User: What surface does this minibinder cover on its target, an integrase from the Stutzerimonas stutzeri group?

Target sequence: MISHILARIRWNGLSPLHQRRHSTRIKVMLNAMAERFPHLKHPEQVKLKHLCWLHDMWLIKQGFADATRSDYKRSMALLVAALGGSLHWQSALNMTKDSRKGGRPETCKAIKTKRRS

Starting binder: PEELDELSEEDVRFLRELLVVMREARRLLDEGRREEAIRRVERFMKRNGPPISRKIFRSGDFEAYYNALEESLERYRRRRRRRRRQ

Structure prediction before any mutation:
Amino acid sequence: MISHILARIRWNGLSPLHQRRHSTRIKVMLNAMAERFPHLKHPEQVKLKHLCWLHDMWLIKQGFADATRSDYKRSMALLVAALGGSLHWQSALNMTKDSRKGGRPETCKAIKTKRRS
Amino acid sequence: PEELDELSEEDVRFLRELLVVMREARRLLDEGRREEAIRRVERFMKRNGPPISRKIFRSGDFEAYYNALEESLERYRRRRRRRRRQ
């Protein structure tokens, strides 16, 4: 199962290093999913609910720093696409607008401390 | 079908207990009691087995982790309300 899913990933020009890093994280996530849902044997059996468990439970339980958790979310987006995930799946996992909005808060930068000396 | 949830009762219990601990840790951090906050969260996580990164106690990282936990539980509550609504 895992090797078949990895073969479906679209790398879109990512460097070999980034491909390796993503592959490692995806393997970790797929192994966790297989342990939690032991009847999953084929890529087509993976449904939105299994990905929601990864996102809402497993990823939280790992206690990763923000940078690492963000890396896993990026890898999870590649996994979702490889499984044929639709916009519905990406929206359900908050992988569209919410992910982009997390880059920099406009209001924090605009605190505008007029501390000019 | 009684259960379409992605999270088991055990999963939800873990997340709820972690939220209680993280709220306590936030109060301790706000009071400047950083080591107590770290110790509280680390003790909880040791009972459940996964190691945590101490970097989550940096201010931006803590808020991000706390928000992610809250969002997971809120999504669970919304799904549960829909099922109970009939």

Model: It covers a mostly helical stretch from target K49 to R69, including hydrophobic W53, M57 and I60, acidic D56 and D66, and a loop around G63. All structures and binding changes here are computed by a model, not measured.

User: Mutation positions refer to the binder. Take F to Y at position 14, L to A at 15 and A to L at 64. F14 touches target M57 and K61, L15 touches M57 and I60, and A64 touches D66. Good or bad for binding?

Model: Predicted to be very bad. No reliable pose emerges. Shrinking L15 may remove hydrophobic cover, but any of the mutations could be responsible.

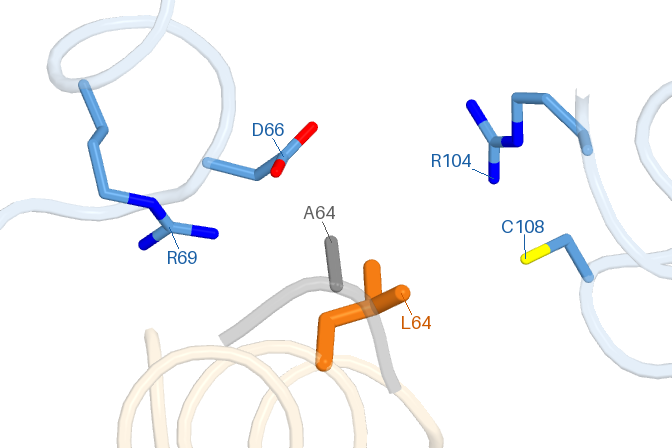
A to L at position 64 near target D66 and R69, with the old side chain gray, the new one orange and target residues blue. Each close-up shows one of several predicted models, with close polar atoms joined by dashes; a bond that most other predictions lack is treated as absent in the text.

User: Next are D to Y at position 11, L to F at 15 and L to W at 69. D11 hydrogen-bonds to target W53, while both leucines touch I60. Does this undermine what the running best does well?

Model: Yes, severely, the model predicts. It cannot place the binder convincingly, perhaps because the larger rings crowd the interface.

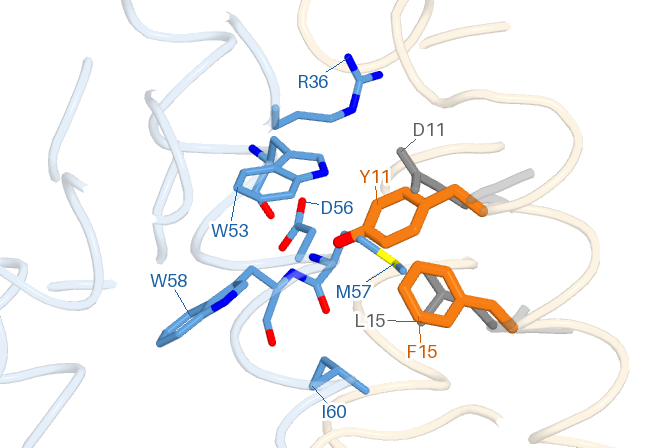
D to Y at position 11 and L to F at 15, overlaid on the earlier pose, near target W53, M57 and I60.

User: Consider E to Q at position 6, S to H at 53 and I to R at 56. E6 touches target K49 and C52, S53 bonds backbone to backbone with G63, and I56 grazes that loop. This would impair recognition. True?

Model: True, predicted recognition is badly impaired. The binder shifts, with Q6 making a backbone hydrogen bond to target R36. H53 and R56 find no stable partner and binder I52 leaves G63, so losing hold of the loop may be the cost.

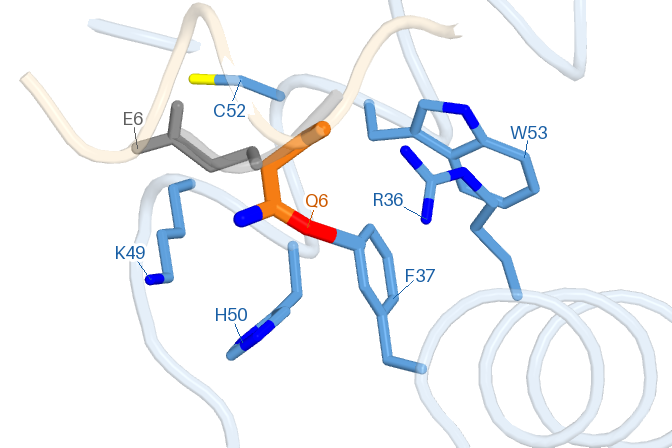
E to Q at position 6, near target R36, F37 and K49.

User: Do D to H at position 61, A to M at 68 and R to Y at 75 weaken binding? D61 sits against target D66, A68 grazes I60 and R69, and R75 forms a salt bridge with D56.

Model: Yes, predicted binding drops sharply, with no dependable pose. Tyrosine cannot replace the salt bridge, which is one plausible cause.

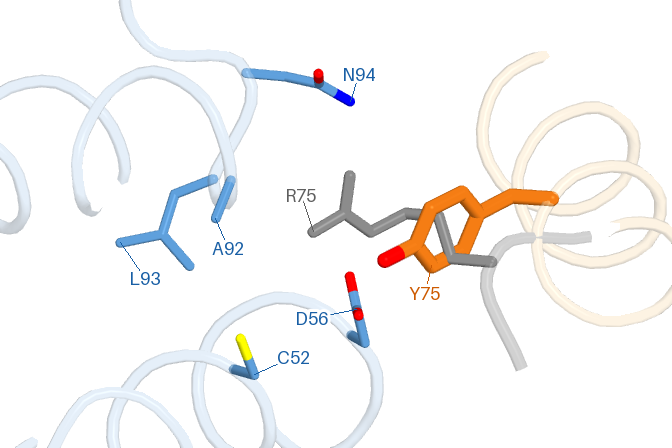
R to Y at position 75, overlaid on the earlier pose, near target D56 and N94.

User: Which way does binding move with L to R at position 7, L to S at 15 and L to E at 69? These leucines cover target W53, M57 and I60.

Model: Far downward in the prediction, and no trustworthy pose remains. Polar and charged side chains probably suit this hydrophobic patch poorly.

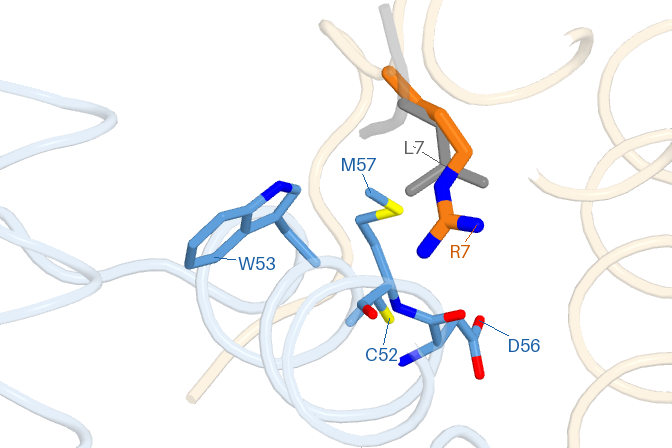
L to R at position 7, overlaid on the earlier pose, near target W53 and M57.

User: Classify D to Y at position 11 with L to I at 15. D11 bonds to target W53, and L15 rests on M57 and I60.

Model: Strongly affinity-reducing, as modelled, and again the placement is uncertain. Isoleucine keeps the hydrophobic character, so either its different branching or the replacement of a carboxylate by a ring may be the trouble.

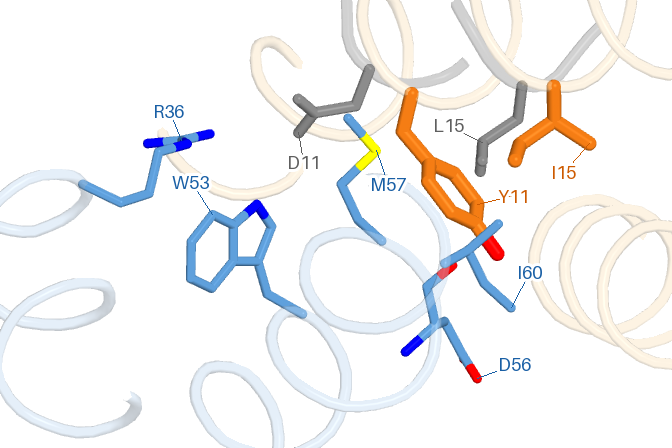
D to Y at position 11 and L to I at 15, overlaid on the earlier pose, near target W53, M57 and I60.

User: Good or bad: F to Y at position 14 with Y to A at 65? F14 touches target M57 and K61. Y65 contacts I60, G63 and R69 and hydrogen-bonds to the I60 backbone.

Model: Very bad for predicted binding. Y14 keeps only K61, A65 merely brushes R69, and binder S53 loses its bond to G63. The missing ring at 65 may have supported the contact with that loop.

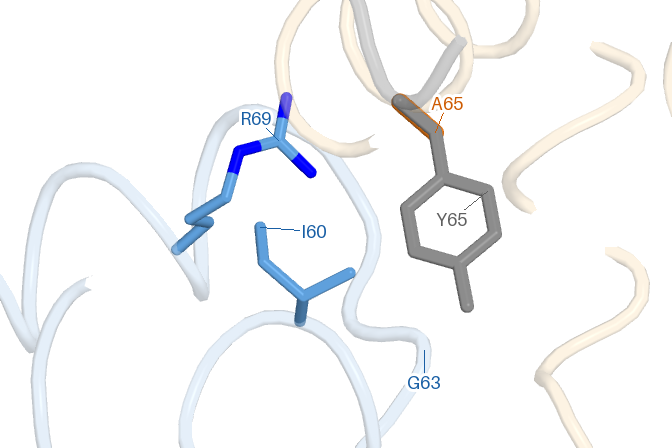
Y to A at position 65, near target I60, G63 and R69.

User: Do E to Y at position 6 and I to V at 56 undermine the running best? E6 lies against target K49 and C52, and I56 skims G63, F64 and A65.

Model: No, they are predicted to build on it, and this becomes the running best. Y6 retains K49 and C52 and also reaches target D56 with a hydrogen bond. V56 still only skims the loop, so the tyrosine, offering a ring and a hydroxyl, is the likelier contributor.

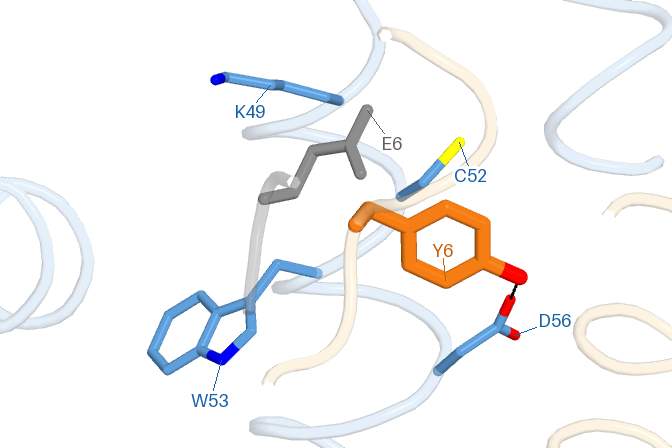
E to Y at position 6, near target K49, C52 and D56.

User: L7 now touches target M57, and R79 pairs with D56 and bonds to the A92 backbone. L to K at position 7 with R to Q at 79 would impair recognition. True?

Model: True, and the predicted loss is large. K7 moves to target D56, Q79 has no lasting contact, and binder S72 loses a hydrogen bond to D56. A lysine near that acid apparently cannot make up for the lost arginine and leucine contacts.

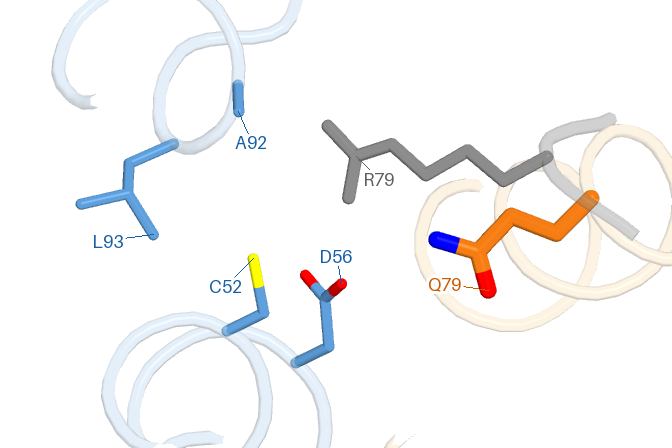
R to Q at position 79, near target D56 and A92.

User: Do L to S at position 15, E to A at 63 and L to A at 69 weaken binding? Both leucines meet target I60, L15 also meets M57, and E63 has no regular partner.

Model: Yes, modelled binding is weaker. S15 and A69 hardly reach the target, A63 stays free, and binder D11 loses its bond to W53. The small side chains probably leave the hydrophobic patch underfilled.

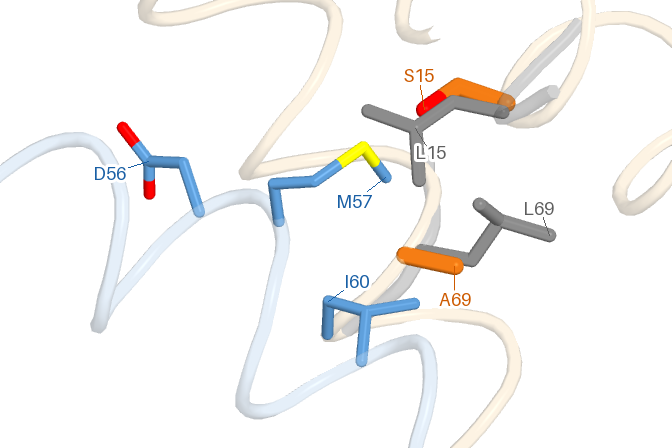
L to S at position 15 and L to A at 69, near target M57 and I60.

User: Give the direction for S to D at position 53 with Y to F at 65. S53 bonds to the target G63 backbone, and Y65 bonds to I60 and touches G63.

Model: No clear change is predicted. D53 keeps the backbone bond and adds contact with target F64. F65 stays on G63 but leaves I60, suggesting that the hydroxyl is dispensable, unless D53 compensates.

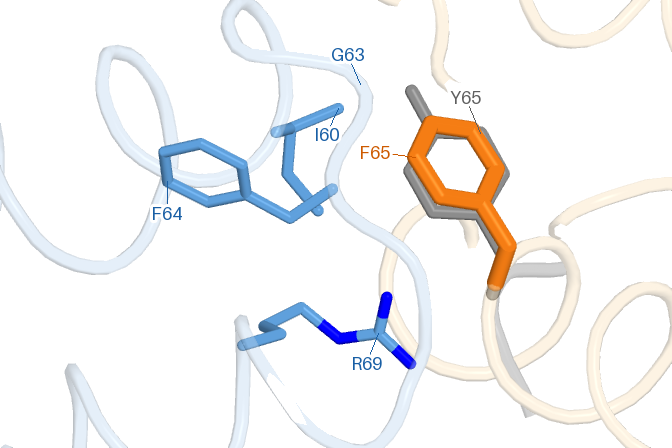
Y to F at position 65, near target I60 and G63.

User: Classify Y to I at position 6, P to N at 50 and E to Y at 63. Y6 contacts target K49, C52 and D56, P50 contacts K61 and Q62, and E63 holds nothing steadily.

Model: Affinity-reducing, by prediction. The pose moves, I6 trades D56 for W53, N50 keeps only K61, and Y63 finds no partner. Binder S72 also loses a bond to D56, so reduced bonding to that acid may explain it.

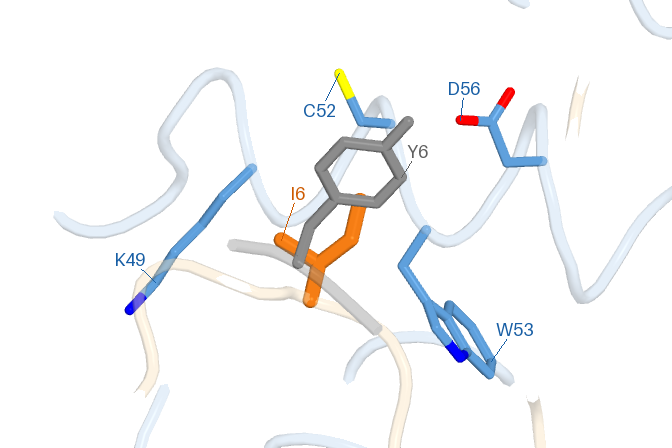
Y to I at position 6, near target K49, W53 and D56.

User: Good or bad: D to S at position 11, L to F at 18 and R to N at 75? D11 bonds to target W53, L18 grazes I60, and R75 pairs with D56.

Model: The forecast is very bad. F18 gains contact with I60, but S11 loses the W53 bond and N75 only brushes D56. The lost polar pairings seem to outweigh the added packing.

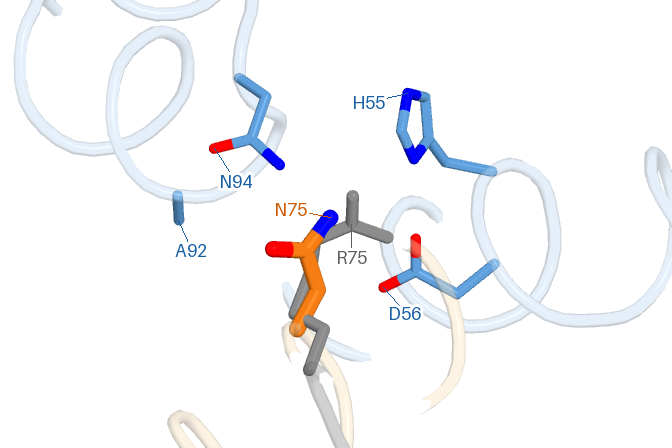
R to N at position 75, near target H55 and D56.

User: Do F to L at position 14 and A to I at 64 undermine the running best? F14 touches target M57 and K61, while A64 touches D66 and makes a backbone bond to R69.

Model: No, predicted binding keeps pace, and the running best stands. L14 holds M57 and I64 holds D66, though the other contacts at these positions go. Position 14 may need hydrophobic bulk more than a ring.

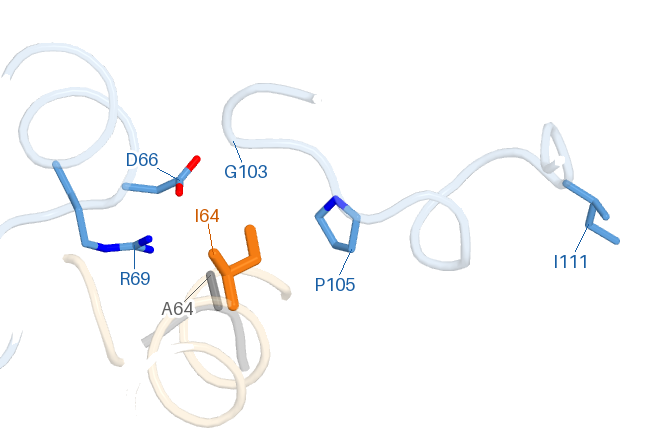
A to I at position 64, near target D66 and R69.

User: Y6 bonds to target D56 and S53 to G63. Y to D at position 6 with S to F at 53 would impair recognition. True?

Model: True, heavily so in the model, which settles on no credible pose. D6 could be repelled by target D56, and F53 may be too bulky beside the loop.

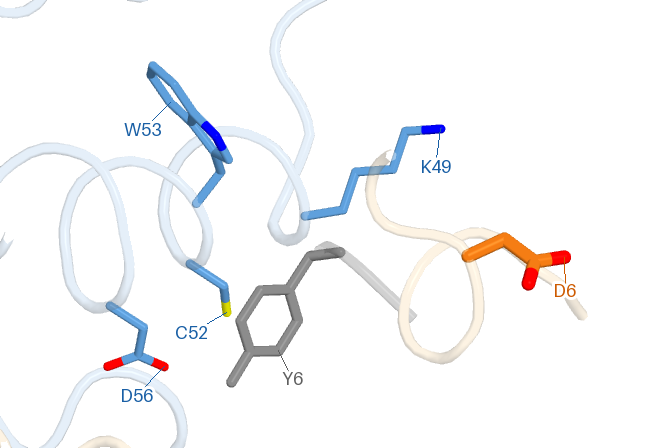
Y to D at position 6, overlaid on the earlier pose, near target K49 and D56.

User: Do D to E at position 11, P to A at 50 and A to S at 64 weaken binding? D11 contacts target W53 and M57, P50 contacts K61 and Q62, and A64 contacts D66 and R69.

Model: No, they strengthen predicted binding, giving a new running best that retains Y6 and V56. The longer E11 keeps its W53 bond and forms a salt bridge with target R36. S64 hydrogen-bonds to D66 and R69, while A50 stays on K61. The new polar pairings plausibly drive the gain, though no mutation is isolated.

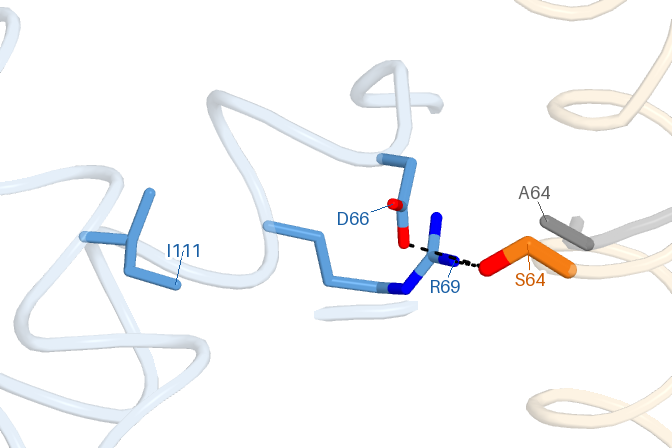
A to S at position 64, near target D66 and R69.

User: Which direction for D to A at position 61 with Y to F at 65? D61 now bonds to the target D66 backbone, and Y65 to that of I60.

Model: Essentially no predicted change, so neither is kept. Both bonds disappear, as does binder S64's bond to D66, while F65 rests on G63 and R69. The contacts do not explain why this costs so little, but a ring at 65 again seems sufficient.

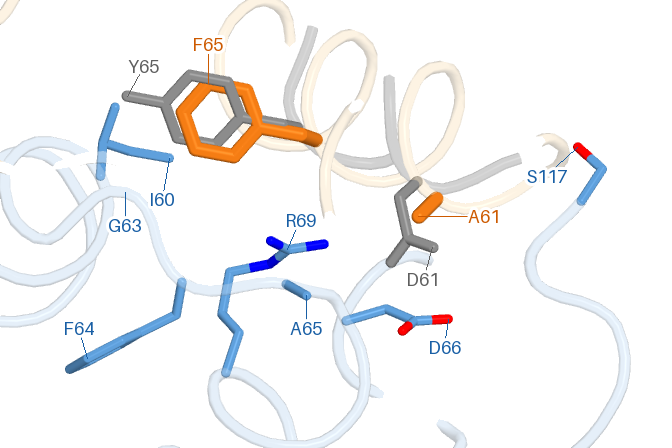
Y to F at position 65 and D to A at 61, near target G63, D66 and R69.

User: Classify Y to I at position 6, S to D at 64 and S to H at 72. Y6 and S72 hydrogen-bond to target D56, and S64 to D66 and R69.

Model: Predicted to be strongly affinity-reducing. I6 leaves D56 for R36 and F37, and D64 loses the hydrogen bonds while placing its charge beside target D66. H72 still bonds to D56, though no longer to its backbone. Charge repulsion and the missing tyrosine probably both contribute.

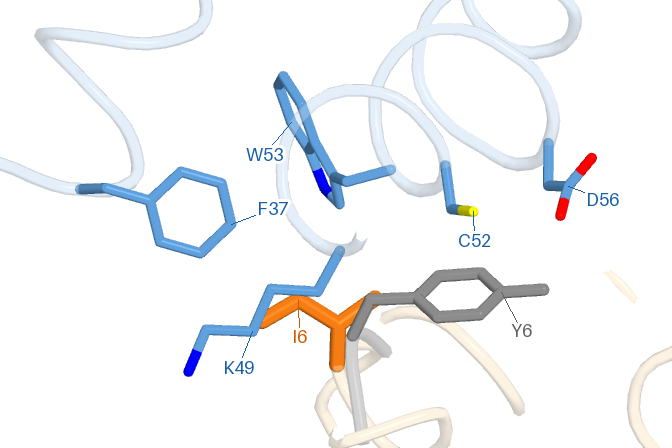
Y to I at position 6, near target F37, W53 and D56.

User: Which design is best overall, and what does this target want?

Model: The best carries Y6, E11, A50, V56 and S64. It is predicted to bind far better than the start, with a confidently modelled interface.

Final sequence: PEELDYLSEEEVRFLRELLVVMREARRLLDEGRREEAIRRVERFMKRNGAPISRKVFRSGDFESYYNALEESLERYRRRRRRRRRQ

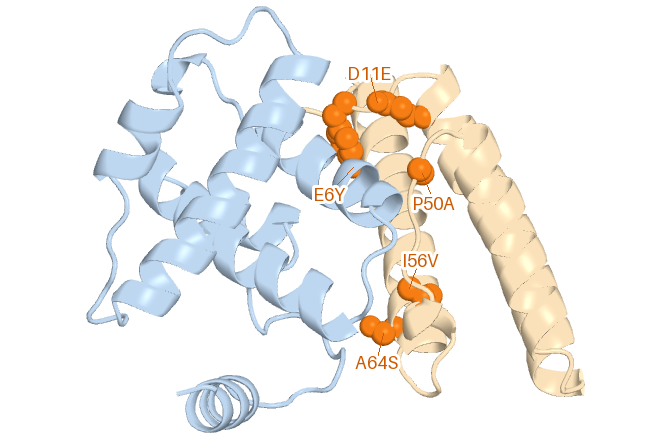
The final complex, with the target pale blue, the binder pale orange and side chains that differ from the start as orange spheres.

The predictions favor surrounding target D56 with hydrogen-bond donors and positive charge, supplied by binder Y6, S72, R75 and R79. Target M57 and I60 suit hydrophobic side chains: leucines at 7, 15 and 69, and F or L at 14. They also favor glutamate at 11 to reach target R36 and W53, serine at 64 between D66 and R69, an aromatic ring at 65, and S or D at 53 to keep the backbone bond with G63.

They disfavor acids at 6 or 64, bulky rings at 11 or 53, replacing those leucines, and removing either arginine. Since every variant combines mutations, these preferences for individual positions remain inferences.